The surface this binder covers on its target, the bacterial enzyme 3-dehydroquinate dehydratase, is made of exposed helix faces bordered by loops. One helix offers a row of acidic side chains with a greasy patch beside them; the neighboring loops add small polar residues, a leucine and exposed backbone. The binder is a nanobody, a single antibody domain that reaches its target mainly through three loops, CDR1, CDR2 and CDR3. All structures here are modelled, and wherever binding is said to improve or suffer, that is a computed prediction, not a measurement.

The target sequence: MKILLLNGVNMNMLGRRDPALYGTLTLVELEEIVSERAALIGATVVAEQSNCEGKLVDILQQTDADAVVFNAGAYSHYSYALRDCIECIAVPVVEVHMTDIYKRKEFRHTDVLADVCRARFYGNGINSYIEAVDFAVREWGKNE

The starting nanobody, numbered straight along the chain: EVQLVESGGGLVQAGGSLRLSCVASGIEFGLLALAWYRQPPGNERDWVATIGVRRTRYADSVKGRFTVSRDNAKNTLYLQMNSLEPEDTATYYCWDIVYQIWGQGTLVTVSS

Predicted starting complex, target first:
């Protein structure tokens, strides 16, 4: 089973910003941890990151992965382009947020991607990604 | 539940060495990513080192003197501290990055 791990805007800055929100992990370290977990349960991870909304749309449309684990960053609060993309592609998308967006400022409480994604995991740092990978393997895994 | 227990702290003379241990229990995935922090008396916790799957990073203040390692079979993280200085005096904590859980800490006192 192949999983696309997709990180959106500003996720390349992980480990350079507020440690209380994101900890001290870099994006590469996060990708390695998620990939190791996926390998232990029979999945291969391909990781991509972009700050560009249109690039994220192109990646989603062109992926040959069996599922997507997607943290869109701030785009999750307002990107109808990503919403419409997720709705029209056949590949199931599982949404992730590292923080509990409902304990942050009010403008982060809107999530326009939530109802077009197959599930959502948030508020547990990197464990939110691990929960999403576990969910994707359980739901769409090709164990033979 | 997940618990972290640090040990190996104590009193040591400047220039000396100590090895700290952090034993994890209740972990479902094993030790994927852990960090060491330290809190000097009367100060905030400072990052010391991180050990991930393939990468290890150190704070500039300890680079070359401290080495982090792990034994996944024992669910144990180690911090080897060499060439200790009085400024290294602190309570040392391990932090599980995945579960976001602190240990209780172990005190290191470096005397001049």

In the starting model, CDR1 set the binder's Phe29 against target Arg37, and its Leu32 and Ala33 against target Ile33. CDR2 supplied Val53 and three arginines, Arg54, Arg55 and Arg57, facing target Glu29, Glu32 and Glu36. CDR3 placed Ile97 on target Leu25 and Val98 on target Ile126 and Asn127. Framework Trp47 lay on target Thr24. This was the first working design.

The first candidate carried I97V in CDR3. It seemed inconsequential for predicted binding, and the working design stayed as it was. Ile97 had rested on target Leu25, and Val97 did the same. Valine is only slightly smaller and just as greasy, which probably explains why so little changed.

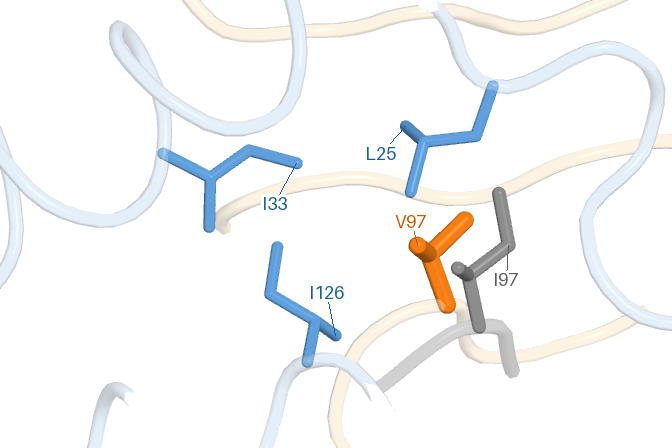
Close-up of I97V, with the old side chain in gray, the new one in orange and target residues Leu25, Ile33 and Ile126 in blue. Only one of the repeated predictions is pictured each time, with dashes for its possible hydrogen bonds; some don't hold up in repeat predictions, and the text doesn't count them.

Next came R57K, in CDR2. By the model's reckoning this variant was about as good a binder as the working design, which was kept. Arg57 had hydrogen-bonded to the backbone of target Thr24 and formed a salt bridge with target Glu29; Lys57 kept both. The likely reason is that lysine carries the same positive charge. Elsewhere, Trp47 gained a contact with target Gly23 while Val98 lost Ile126.

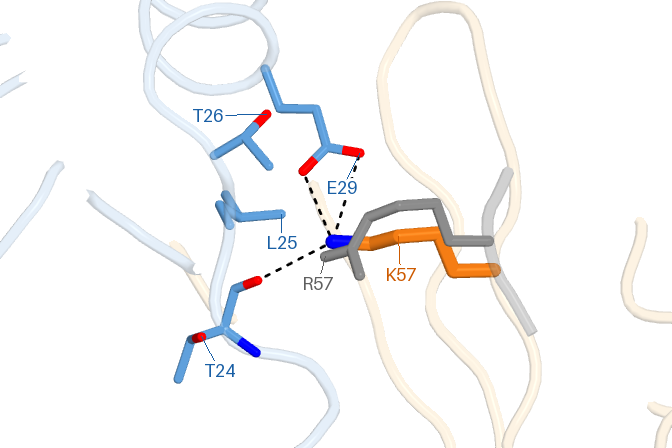
Close-up of R57K, with target residues Thr24, Leu25, Thr26 and Glu29.

In the next candidate the binder carried L32Q, in CDR1, and it was predicted to underperform the working design by a wide margin. The change was dropped. Leu32 had packed against target Ile33, whereas the model could not place Gln32 with any confidence, so its contacts cannot be read. A plausible reason is that a polar amide is a poor substitute for leucine beside a greasy isoleucine.

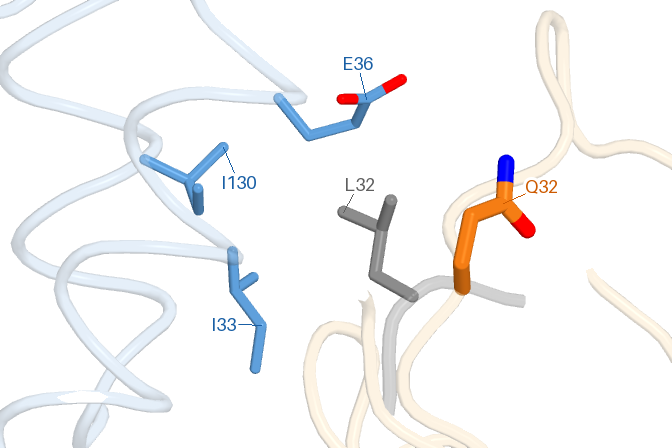
Close-up of L32Q, with target residues Ile33, Glu36 and Ile130.

Model output for F29Y, also in CDR1, showed essentially unaltered predicted binding, and the working design stood. Phe29 had packed on target Arg37; Tyr29 made only light contact with Arg37 and Leu40, and the neighboring Leu32 lost its hold on target Ile33. Those losses would suggest some harm, yet none was predicted. Perhaps keeping an aromatic ring was enough at this position.

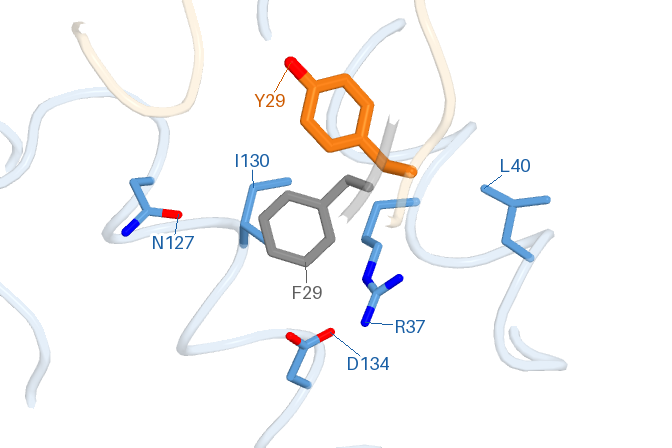
Close-up of F29Y, with target residues Arg37, Leu40, Asn127, Ile130 and Asp134.

V98S followed, in CDR3. In silico, this variant's affinity declined greatly relative to the working design, and the change was not kept. Val98 had covered target Ile126 and Asn127, but Ser98 had no reliably modelled position. Serine is smaller and polar, so it probably could not replace the greasy contact valine had made.

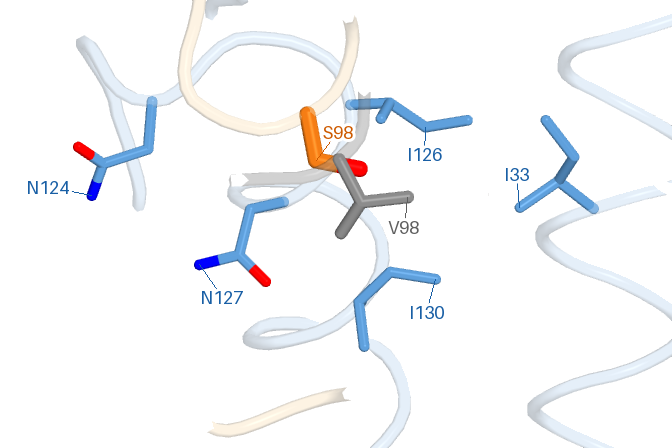
Close-up of V98S, with target residues Ile33, Asn124, Ile126, Asn127 and Ile130.

The binder was then modified through R54T, in CDR2, and its predicted affinity for the target fell. The earlier arginine was retained. Arg54 had lain against target Glu32; Thr54 still touched that residue and even hydrogen-bonded to it. Leu32 gained target Arg37, and Gln100 gained a hydrogen bond to the backbone of target Asn124, but Val98 lost both of its contacts. The loss of a positive charge facing acidic residues may have contributed.

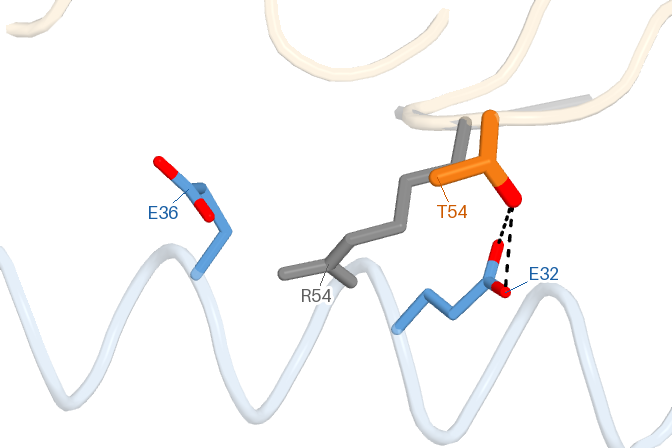
Close-up of R54T, with target residues Glu32 and Glu36.

The next candidate returned to CDR2 with R57L. It seemed strongly unfavorable to predicted binding, and the working design was unchanged. Where Arg57 had held the Thr24 backbone and the acid of target Glu29, Leu57 could not be placed confidently. Leucine has neither charge nor a polar group in its side chain, so it could not be expected to replace either interaction.

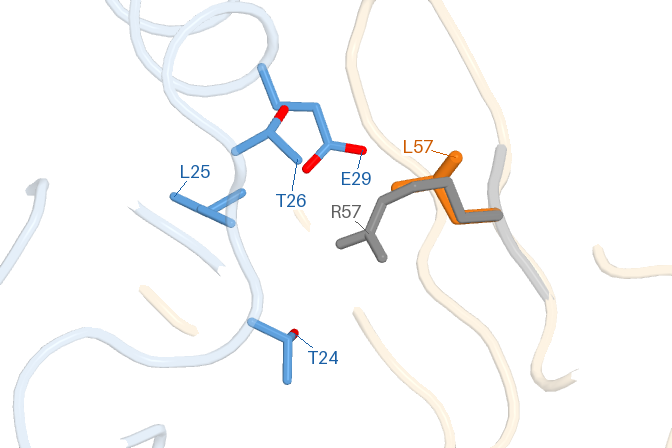
Close-up of R57L, with the variant laid onto the earlier design's pose and target residues Thr24, Leu25, Thr26 and Glu29.

V53P was tried next, in CDR2. By the model's reckoning this variant was a stronger binder than the working design, and it became the new one. Val53 had touched target Glu32, Ile33 and Glu36; Pro53 kept Ile33 and Glu36. Gln100 gained a hydrogen bond to the backbone of target Asn124, while Val98 gave up Ile126. The contact changes are mixed and do not settle the matter, but proline's rigidity may have suited the loop.

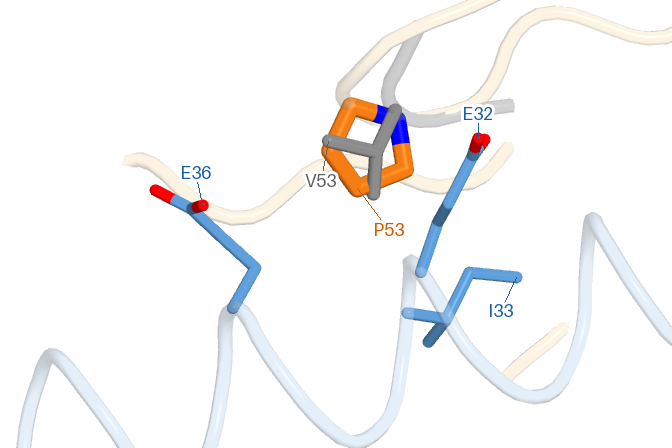
Close-up of V53P, with target residues Glu32, Ile33 and Glu36.

With Pro53 in place, the next candidate carried V98I, in CDR3, and it was predicted to outperform the working design. This change, too, was carried forward. Val98 had by then been touching target Ile33, Ile126, Asn127 and Ile130 only lightly; Ile98 packed firmly on Ile33 and Asn127. Pro53 also regained target Glu32. The extra bulk of isoleucine, still fully greasy, probably filled the space better.

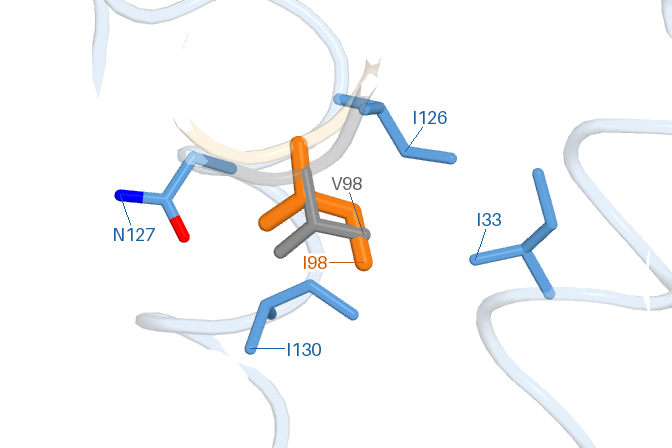
Close-up of V98I, with target residues Ile33, Ile126, Asn127 and Ile130.

Model output for R57A, made on this updated design, showed severely impaired predicted binding, so Arg57 stayed. It had been bonded to the Thr24 backbone, packed on target Thr26 and paired with Glu29. Ala57 had no steady contact with the target, and the whole binder settled in a shifted pose. Pro53 and Arg54 picked up Glu29, and Arg54 formed a salt bridge with Glu32, but framework Tyr37 lost its hydrogen bond to Thr24. Alanine's short, uncharged side chain probably left the arginine's role unfilled.

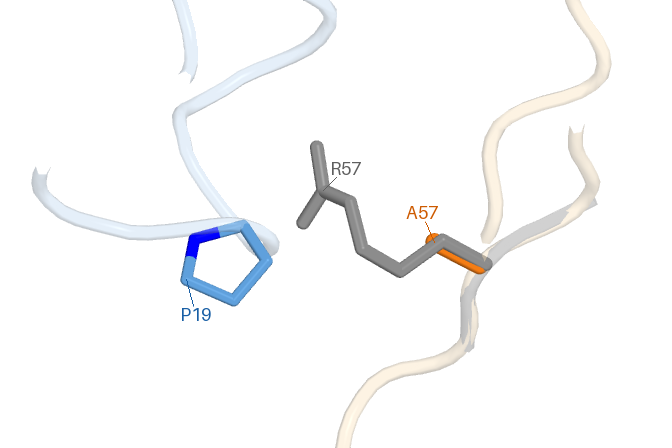
Close-up of R57A, with the old binder laid onto the new pose and target residue Pro19.

I98Y came next, in CDR3. In silico, its affinity dropped far below that of the working design, and Ile98 was kept. Ile98 had packed on target Ile33 and Asn127. Tyr98 packed on Ile130 instead, and its backbone hydrogen-bonded to Asn127. Leu32 lost Arg37, and Arg54 lost its salt bridge with Glu36. Tyrosine was probably too large for a site that had held isoleucine.

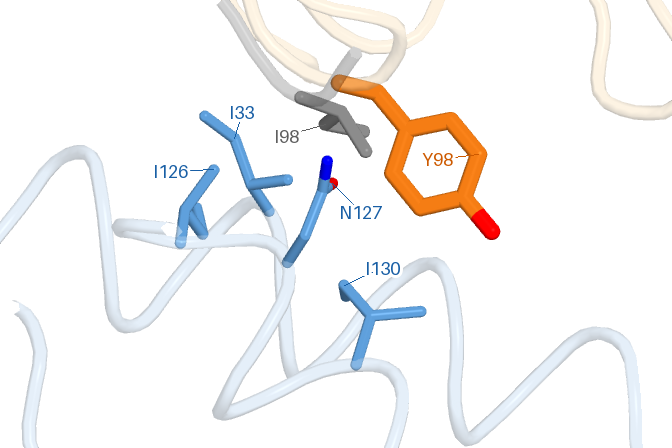
Close-up of I98Y, with target residues Ile33, Ile126, Asn127 and Ile130.

Through R54K the binder was modified in CDR2 once more, and its predicted affinity held about steady. The working design remained in place. Arg54 had by this stage packed on target Glu32 and formed a salt bridge with Glu36; Lys54 kept the packing, but the salt bridge was no longer seen. Lysine's positive charge, still near those acids, may be what kept the variant level.

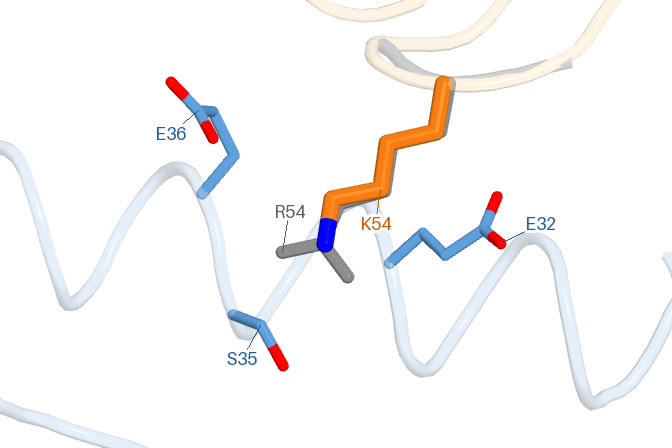
Close-up of R54K, with target residues Glu32, Ser35 and Glu36.

F29Q then replaced the aromatic ring in CDR1. It seemed unfavorable to predicted binding, and Phe29 was retained. The phenylalanine had packed on target Arg37 and Leu40, while Gln29 kept only Leu40; nearby, Leu32 also lost Arg37. Glutamine has no aromatic ring to lay against these side chains, which fits the decline and the earlier tolerance of tyrosine.

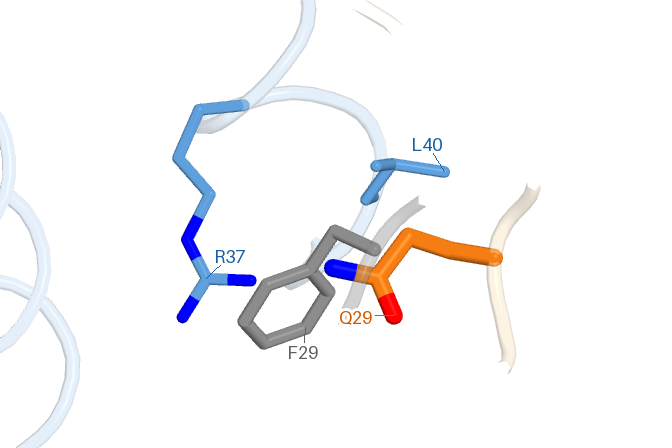
Close-up of F29Q, with target residues Arg37 and Leu40.

The following candidate, P53V, put the original valine back in CDR2. By the model's reckoning it was a weaker binder than the working design, so Pro53 stayed. Both side chains touched target Glu32, Ile33 and Glu36, so direct contacts at this position do not explain the difference. Tyr37 lost its hydrogen bond to Thr24, and Arg54 its salt bridge with Glu36. A less rigid loop is one possible reason.

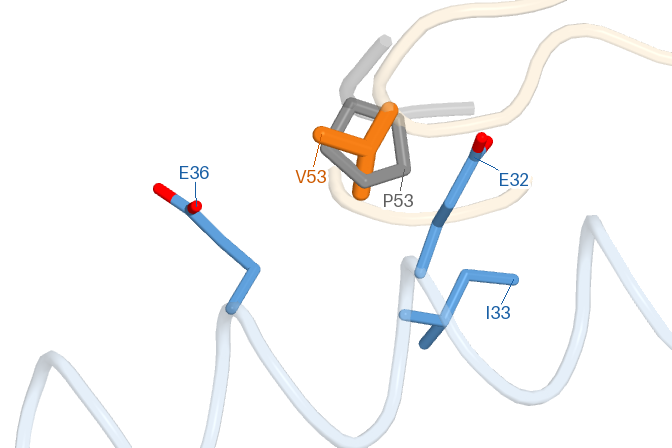
Close-up of P53V, with target residues Glu32, Ile33 and Glu36.

In the next candidate the binder carried R54E, which was predicted to underperform the working design badly. Arg54 was kept. It had faced target Glu32 and Glu36 with a positive charge; Glu54 still lay on Glu32, but now as one acid close to another. The pose shifted, Tyr37 lost Thr24, and Arg57 lost its packing on Thr26. Repulsion between like charges is the likely cause.

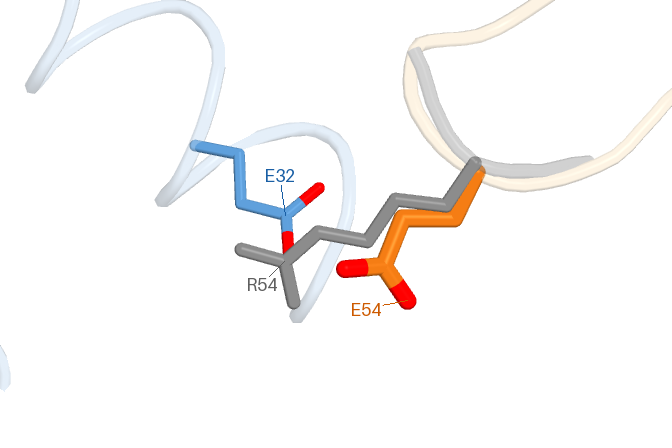
Close-up of R54E, with the old binder laid onto the new pose and target residue Glu32.

Model output for R54H showed impaired predicted binding, and the arginine again stayed. His54 kept the packing on target Glu32 but not the salt bridge with Glu36, and Pro53 lost its own contact with Glu32. Histidine is mostly uncharged near neutral pH, so it probably answered the acidic surface less well than arginine or lysine.

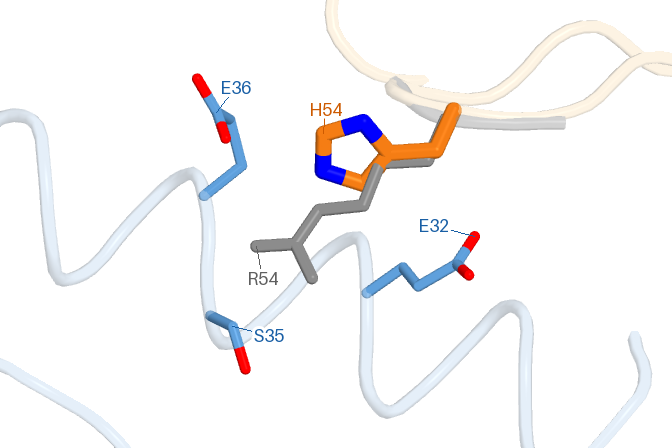
Close-up of R54H, with target residues Glu32, Ser35 and Glu36.

T50K was the last candidate, in CDR2. In silico, its affinity declined relative to the working design, and the change was rejected. Thr50 had only grazed target Thr24 and Glu29. Lys50 hydrogen-bonded to the Thr24 backbone and formed a salt bridge with Glu29, and Ile98 gained Ile126. Against that, Tyr37 and Trp47 both lost Thr24, and Pro53 lost Glu32. The bulkier lysine may have disturbed these neighbors, at a cost its new bonds did not cover.

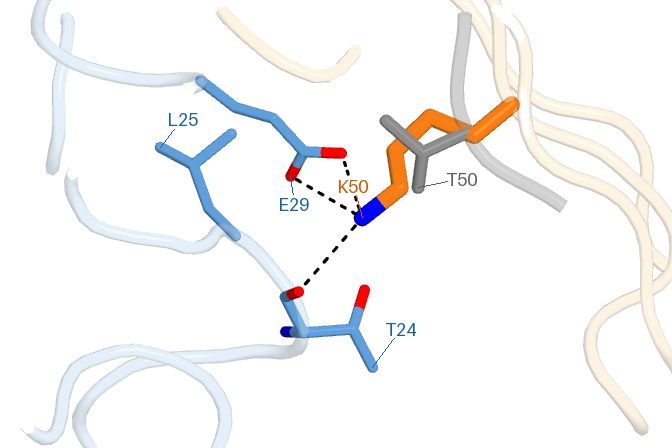
Close-up of T50K, with target residues Thr24, Leu25 and Glu29.

The best design overall was therefore the starting nanobody with V53P and V98I, predicted to bind far better than the start, although its modelled interface is only moderately certain.

The final sequence: EVQLVESGGGLVQAGGSLRLSCVASGIEFGLLALAWYRQPPGNERDWVATIGPRRTRYADSVKGRFTVSRDNAKNTLYLQMNSLEPEDTATYYCWDIIYQIWGQGTLVTVSS

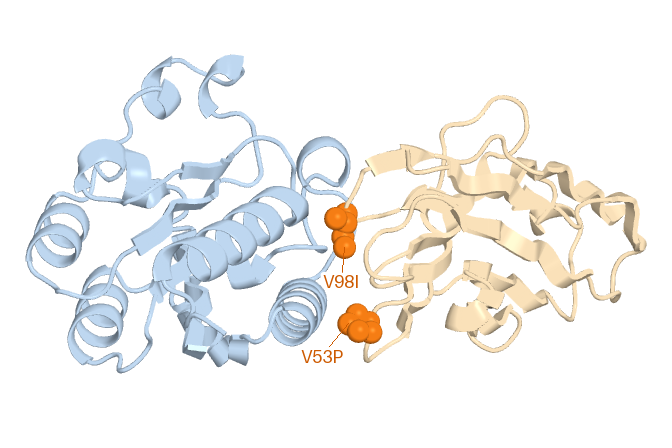
The whole final complex, with the target in pale blue, the binder in pale orange and the side chains that differ from the start as orange spheres.

For this target, the predictions favor a binder that meets the acidic helix with positive charge and the greasy patch with well-sized hydrophobic side chains. Position 57 needs a basic residue, arginine or lysine, to reach Glu29 and the Thr24 backbone; leucine and alanine both failed badly in the model. Position 54 also favors arginine or lysine near Glu32 and Glu36. Threonine and histidine were predicted to be weaker there, and glutamate much weaker.

Position 98 favors isoleucine over valine against Ile33 and Asn127, while small, polar serine and bulky tyrosine are best avoided. Position 32 appears to want a greasy residue, though only glutamine was tested against leucine. Position 29 accepts phenylalanine or tyrosine but not glutamine, and position 97 takes isoleucine or valine equally well on Leu25. Proline is favored over valine at position 53, for reasons the contacts leave open. Finally, the result at position 50 cautions against judging a change by its new bonds alone: an added salt bridge may not pay if neighboring contacts are lost.